# A helical minibinder against a putative gamma-glutamylcyclotransferase

A surface that mixes nonpolar side chains with charged and polar groups asks a binder to cover the former without leaving the latter buried and unpaired. A site on a putative gamma-glutamylcyclotransferase from Hypocreomycetidae posed this problem for a 92-residue minibinder. All structures and binding outcomes here were computed, and none was measured in an experiment.

Target sequence: MSGDCTTFFYGTLMAPEVFFTVCYGDRNPPQAIKDMHTFTPAILEGYCRHRVQHADYPAVVAEEGHTVLGVYATGLTDANMDKLDRFEGSEYVKETVKVKVLNKDGTAPAKEEFKEASVYVFNEPSYLEKGEWNFEEFREQKMHEWTRGGLAFGECKLTELMSAPDTDDTTVESTDQGTNGDSG

Starting binder sequence: SAMAKLLIKVALKYAKQLYKALVEINKQVSDEDFIKEGRKEKKKQFKKVIKELKENGVIITEEMRREVKKLFLWLLRQIHNGEEDQMKQLVQ

Folding the sequences together gives this model.
């Protein structure tokens, strides 16, 4: 079973591919690994999201009367959190907050539900721009650069070559026709 | 669905066994032999998944086979690349 940690993502990590790259070095891990996590639209109140000067990424700082739309992520292990801490680096401080979870389509649910989550808050407010950080612009123009860390994937060439399908398993189970079940 | 949940449960059960075996192999053999022995162990655990699913009345599809093989191969690669602790936390 996956871990107990939860995190609110409001920037580049809202893209699941970035999250998987940071945590697993693989933008597309097996479905069983993906299924250990949920990603749900959520609102963080009392914070405001800005662009970081000269950067592709945003940051939030505490600011009464403001809200941030983002993603509530679950199932994070301590190892996942260690990877995220490394990725965010010293520019961010991790805080515990409560976020309002939304429906999958982003609309408010019939009953409000608040969940505890970690959030990475910027520690240098003077380096923030007033303009809004645009997630769709990031997704279309920059995201491949942020998932490139998973390009190395941490894998050696030998491991990739040894990834070829096992002929014994394939031959026995497929029986050249891929029969359903055991009857063959 | 109930069948999808059973597939995941059985696959993760044997992923845990595969993890344990790969850790022991890693202690005992060279890097090149790790890949060879690891693939043998992956094949062994894959057969156990198929056997247990059949014993529970599941009709095995090619998609199910591909997903289990992908998971086990991914686990092998992660351990080879030094992610043993993360894999331990995932397969617990």
């Amino acid at each position: 079973m996956s871990g107990d940690c939860t995190t609110f993502f409001y920037g580049t990590l809202m893209a699941p591919e970035v999250f998987f790259t940071v945590c697993y070095g693989d933008r597309n891990p097996p479905q069983a690994i993906k299924d250990m996590h949920t990603f749900t639209p959520a609102i963080l109140e009392g914070y405001c999201r800005h662009r970081v000067q000269h950067a592709d990424y945003p940051a939030v700082v505490a600011e009464e009367g403001h809200t941030v739309l983002g993603v509530y992520a679950t199932g994070l292990t301590d190892a996942n959190m260690d990877k995220l801490d490394r990725f965010e680096g010293s520019e961010y401080v991790k805080e515990t907050v409560k976020v309002k979870v939304l429906n999958k389509d982003g609309t408010a649910p019939a009953k409000e539900e608040f969940k505890e989550a970690s959030v990475y808050v910027f520690n240098e407010p003077s380096y923030l721009e007033k303009g809004e950080w645009n997630f769709e612009e990031f997704r279309e123009q920059k995201m491949h650069e942020w998932t490139r860390g998973g390009l190395a994937f941490g894998e050696c060439k030998l491991t990739e070559l040894m990834s070829a399908p096992d002929t014994d398993d394939t031959t026995v189970e497929s029986t050249d026709q891929g029969t359903n079940g055991d009857s063959g | 669905s109930a069948m999808a949940k059973l597939l995941i449960k059985v696959a993760l059960k044997y992923a845990k066994q595969l993890y344990k075996a790969l850790v022991e192999i890693n202690k005992q053999v060279s890097d090149e032999d790790f890949i060879k022995e690891g693939r043998k162990e992956k094949k062994k655990q894959f057969k156990k998944v198929i056997k247990e699913l059949k014993e529970n009345g599941v009709i095995i599809t090619e998609e199910m086979r591909r997903e289990v093989k992908k998971l086990f191969l991914w686990l092998l690669r992660q351990i080879h690349n030094g992610e043993e602790d993360q894999m331990k936390q995932l397969v617990q």

Each mutant carried one swap in the binder and was compared with the template, meaning the best design up to that point.

## Helix 4 and the approach to helix 3

Swapping Q to W at position 86 was predicted to make the binder far less potent than the template. The glutamine, in helix 4, had hydrogen-bonded to target N80 and the C23 backbone while resting against Y24 and A79. The mutant could not be placed reliably, perhaps because the bulky indole did not fit this space.

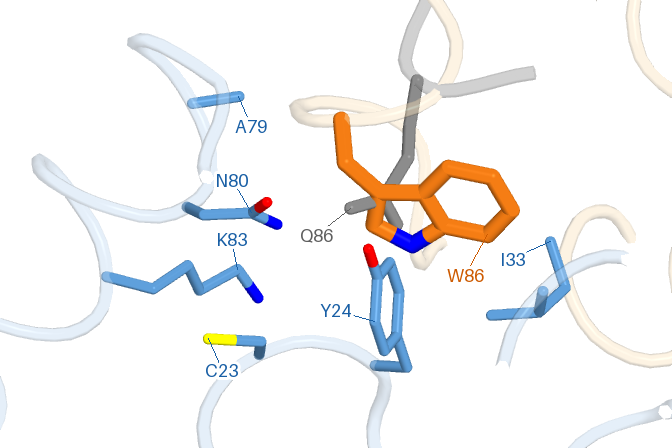
Q to W at position 86 near target C23, Y24, A79 and N80, with the old side chain gray, the new one orange and target residues blue. Throughout, dashed lines are the polar contacts of just the one model drawn; the text goes by what most predictions agree on, which may be fewer bonds.

Versus the template, the mutant with I to V at position 59 was expected to bind about equally well. The modelled pose shifted, but neither residue made lasting contact with the target from this loop.

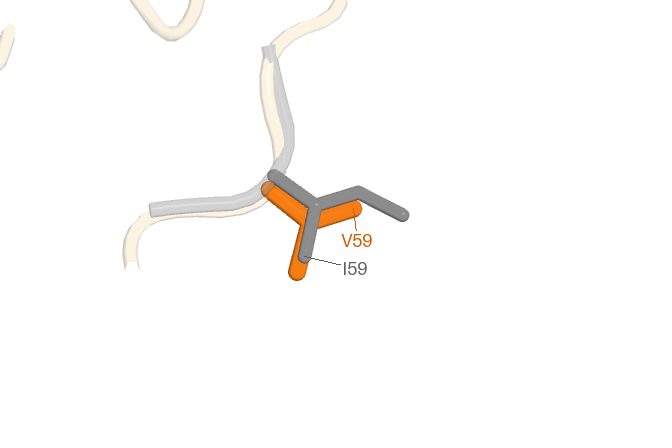
I to V at position 59, with the old binder laid onto the new pose.

The swap of K to G at position 69 was computed to be detrimental. The lysine, in helix 3, had lain against target D169, which glycine only grazed in a shifted pose. The lost packing or glycine's tendency to loosen helices may have been responsible.

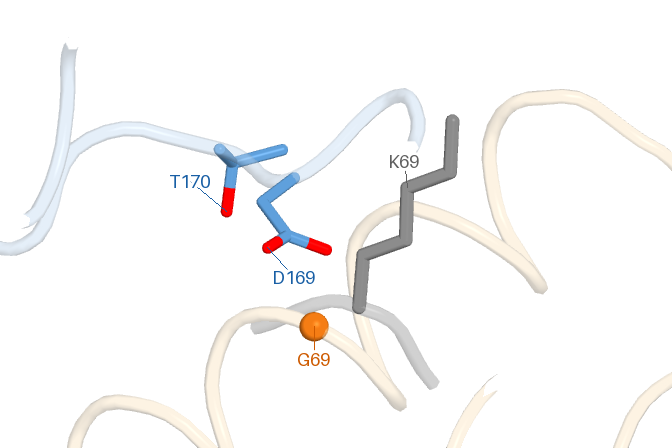
K to G at position 69 near target D169 and T170.

Swapping Q to H at position 89 left the binder far less potent in the prediction. This helix 4 glutamine had packed against target T77 and A79 and hydrogen-bonded to the backbone of D78 and A79. No dependable pose emerged with histidine, whose rigid ring may have been unable to mimic the flexible amide.

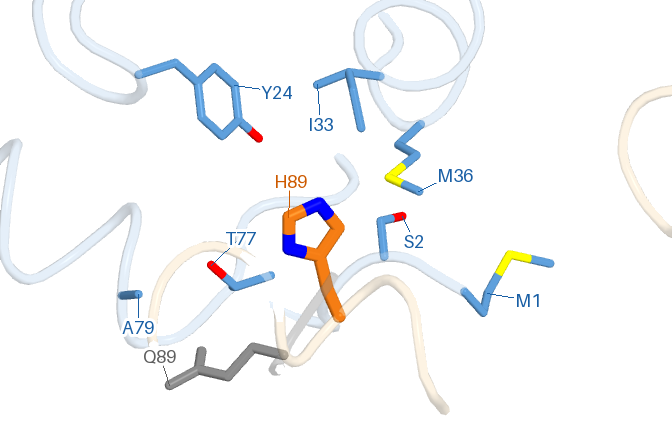
Q to H at position 89, laid onto the template's pose, near target Y24, M36, T77 and A79.

## Along helix 3

Relative to the template, the mutant with L to Q at position 73 was predicted to bind far worse. The leucine had only brushed target M162 and S163, yet without it the binder's placement became uncertain. So light a contact did not explain so large a loss.

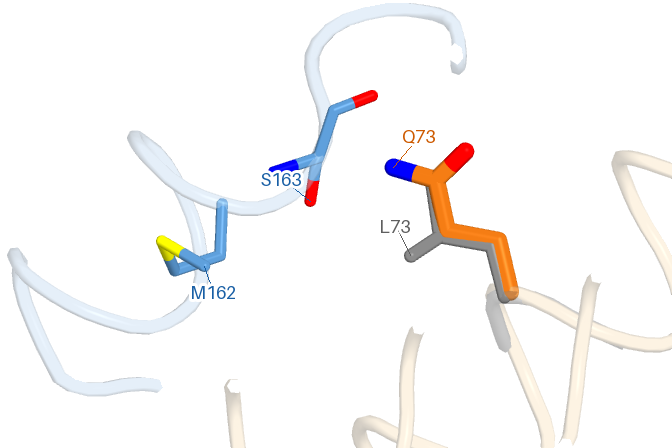
L to Q at position 73, laid onto the template's pose, near target M162 and S163.

For L to N at position 73, the computed verdict was detrimental, though less so than for glutamine. The shorter amide also gave no reliable pose. Both results suggested a need for a nonpolar side chain here, possibly to support the binder's own fold.

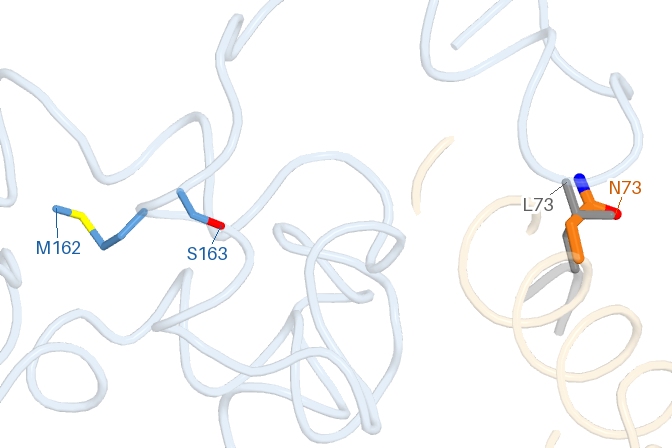
L to N at position 73 near target M162 and S163.

Swapping H to F at position 80 was predicted to render the binder far more potent. Histidine had made no persistent contact, whereas phenylalanine packed against target L158, a natural partner for a nonpolar ring. The pose also shifted: binder A4 and L7 met target A32, binder K5 met target M36, and binder K70 left target P30. The gain may have reflected both the local packing and this wider engagement of helix 1. This mutant became the template.

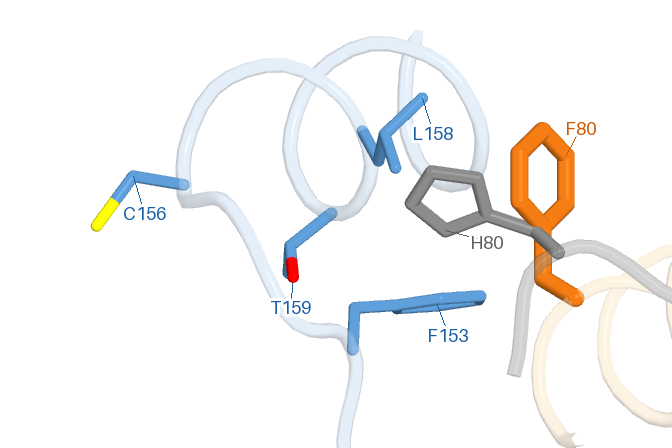
H to F at position 80 near target F153, C156, L158 and T159.

Against the new template, the mutant with L to E at position 71 was expected to bind far worse. The leucine had covered a nonpolar patch formed by target P30, A32 and I33. With glutamate the complex could not be modelled with confidence, plausibly because these side chains offered nothing to offset burying a charge.

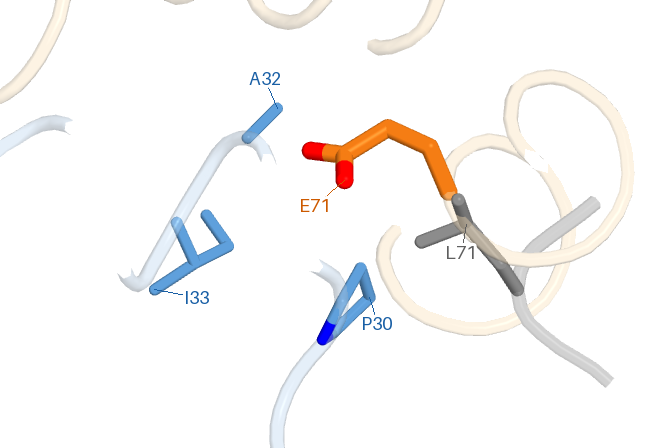
L to E at position 71 near target P30, A32 and I33.

## The faces of helices 1 and 2

The swap of I to Q at position 35 was computed to be inconsequential. The isoleucine, in helix 2, had rested against target K157, E160 and L161. Glutamine kept the E160 contact and hydrogen-bonded to the backbone of the other two, while binder K69 gained a contact with target D166. Polar bonds apparently compensated for the lost packing.

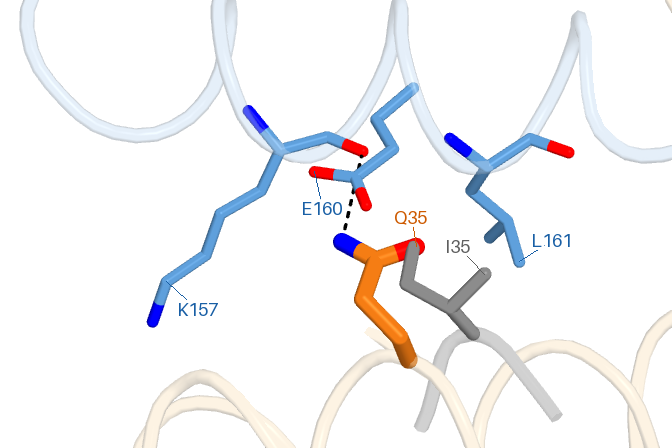
I to Q at position 35 near target K157, E160 and L161.

Swapping A to F at position 4 lowered the binder's predicted potency. The alanine, in helix 1, had sat against target A32. Phenylalanine kept that contact and reached target D35, but binder L7 lost its hold on A32. The larger ring may have kept the helix from seating closely.

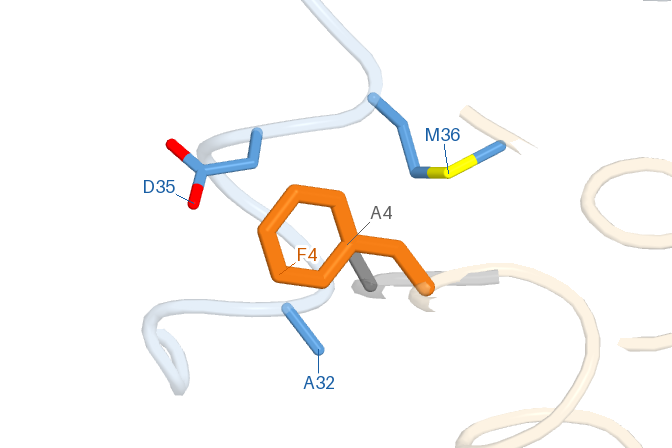
A to F at position 4 near target A32, D35 and M36.

Versus the template, the mutant with L to F at position 22 was modelled as binding about equally well. The leucine, in helix 1, had touched target L161, and the ring added L158. Elsewhere, binder R39 left target A164 and binder K69 lost a salt bridge to target D166, which may have offset the extra packing.

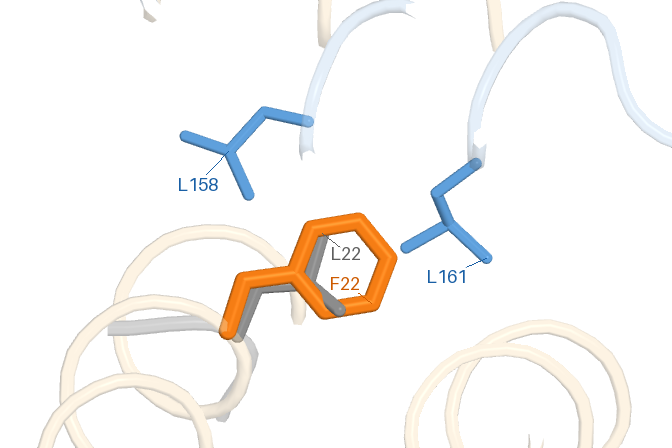
L to F at position 22 near target L158 and L161.

## Where helices 3 and 4 meet

For E to W at position 83, the predicted effect was negligible. A salt bridge to target K83 gave way to packing against that lysine and target L151. Binder Q86 also lost its contacts with target C23, Y24 and N80, suggesting that these could be traded for packing nearby.

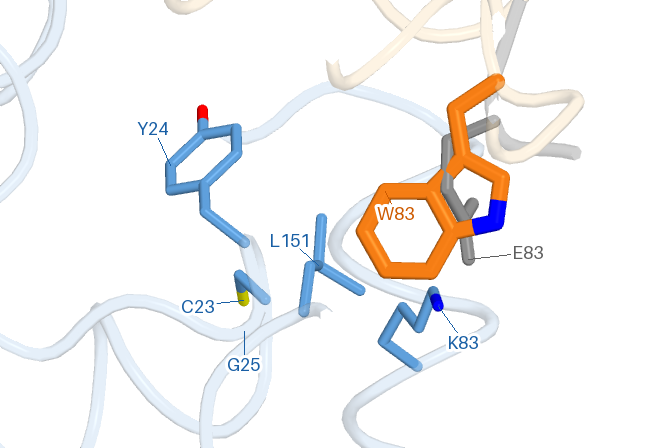
E to W at position 83 near target C23, Y24, K83 and L151.

Swapping Q to Y at position 78 was expected to leave the binder about as potent as the template. Glutamine had only skimmed target Y24 in the template, whereas tyrosine hydrogen-bonded to its backbone and lay against both Y24 and L151. Binder Q86 meanwhile lost contact with target Y24 and N80, so gains and losses may have cancelled.

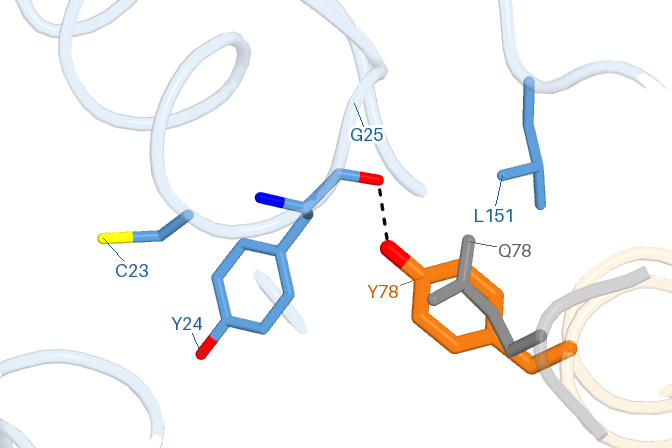
Q to Y at position 78 near target C23, Y24, G25 and L151.

Compared with the template, the mutant with L to M at position 76 was predicted to bind similarly. The two side chains, alike in size and both nonpolar, each rested on target M162. An added contact between binder Q92 and target S2 brought no evident benefit.

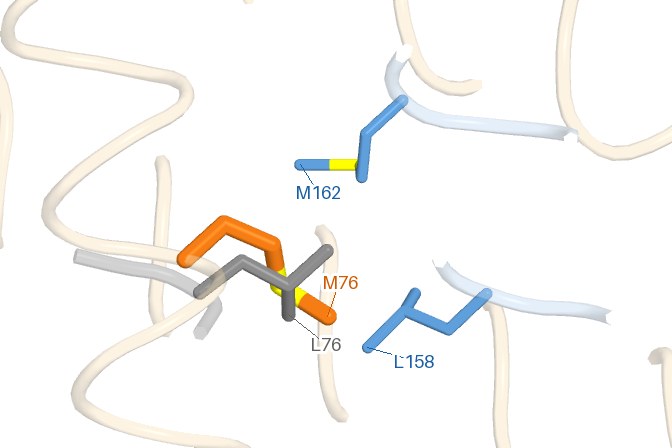
L to M at position 76 near target L158 and M162.

## The target's C-terminal region and outlying binder positions

The swap of N to E at position 26 was computed to be beneficial. The asparagine, in helix 1, had hydrogen-bonded to target K157. Glutamate packed along that lysine and formed a salt bridge with it, so its greater reach and complementary charge probably accounted for the gain. This mutant, which retained F80, became the template.

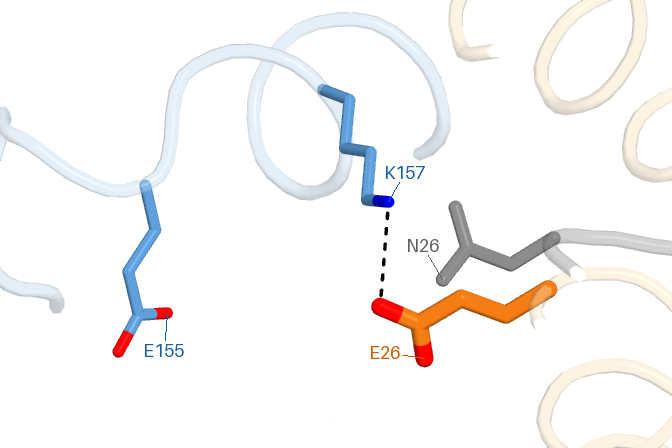
N to E at position 26 near target E155 and K157.

Swapping I to L at position 25 left predicted potency about level with the new template. Although adjacent to binder E26, neither isomer engaged the target consistently.

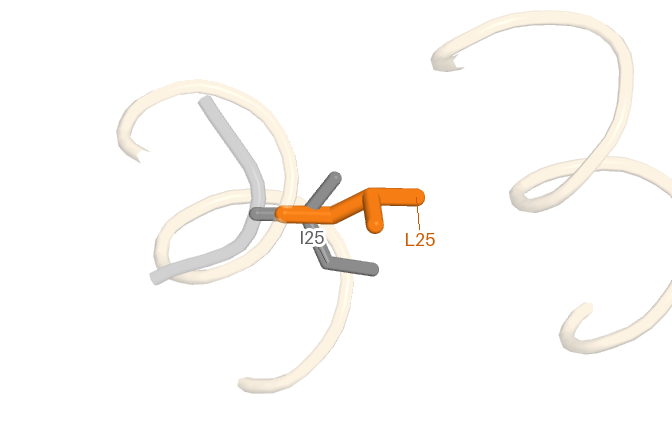
I to L at position 25, with no target residue close enough to be drawn.

Versus the template, the mutant with K to N at position 47 was expected to bind about as well. This helix 2 position had no stable target partner before or after, which probably made its charge dispensable.

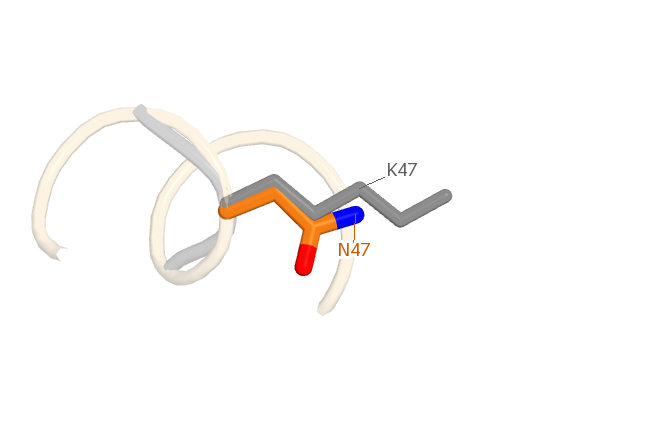
K to N at position 47, with the old binder laid onto the new pose.

For R to Y at position 77, the computed verdict was inconsequential. The arginine, in helix 3, had lain against target L151 and M162, and tyrosine kept both while adding F153. Arginine's long hydrocarbon stem may already have supplied the useful packing.

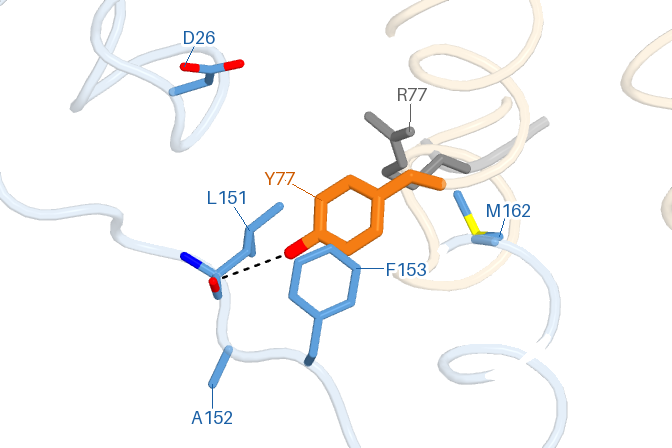
R to Y at position 77 near target L151, F153 and M162.

## The interface as a whole

The best design carried two swaps, H to F at position 80 and N to E at position 26. It was predicted to bind far better than the starting binder, and its interface was modelled with confidence.

Final binder sequence: SAMAKLLIKVALKYAKQLYKALVEIEKQVSDEDFIKEGRKEKKKQFKKVIKELKENGVIITEEMRREVKKLFLWLLRQIFNGEEDQMKQLVQ

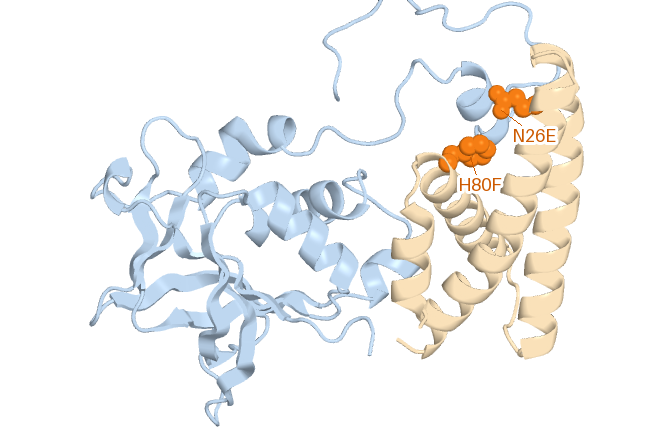
The final complex, with the target pale blue, the binder pale orange and the side chains that differ from the start as orange spheres.

The predictions favored a binder that covered two nonpolar regions of the target. Target L158, L161 and M162 were met by binder F80, L22, F34, L73 and L76. Target P30, A32, I33 and M36 were met by binder L71, W74, A4, L7 and I8. Of these, L7, I8, F34 and W74 were never swapped, so their roles rested on modelled contacts alone. Among polar contacts, the predictions favored glutamate at binder position 26, opposite target K157, and glutamines at positions 86 and 89, beside target A79.

They disfavored a negative charge at binder position 71, amides at 73, glycine at 69, and the aromatic rings tried at 4, 86 and 89. Aromatic swaps at 22, 77, 78 and 83 added local contacts without improving predicted binding. The one ring that helped, at position 80, placed a nonpolar side chain against a nonpolar partner from a position that had previously lacked one.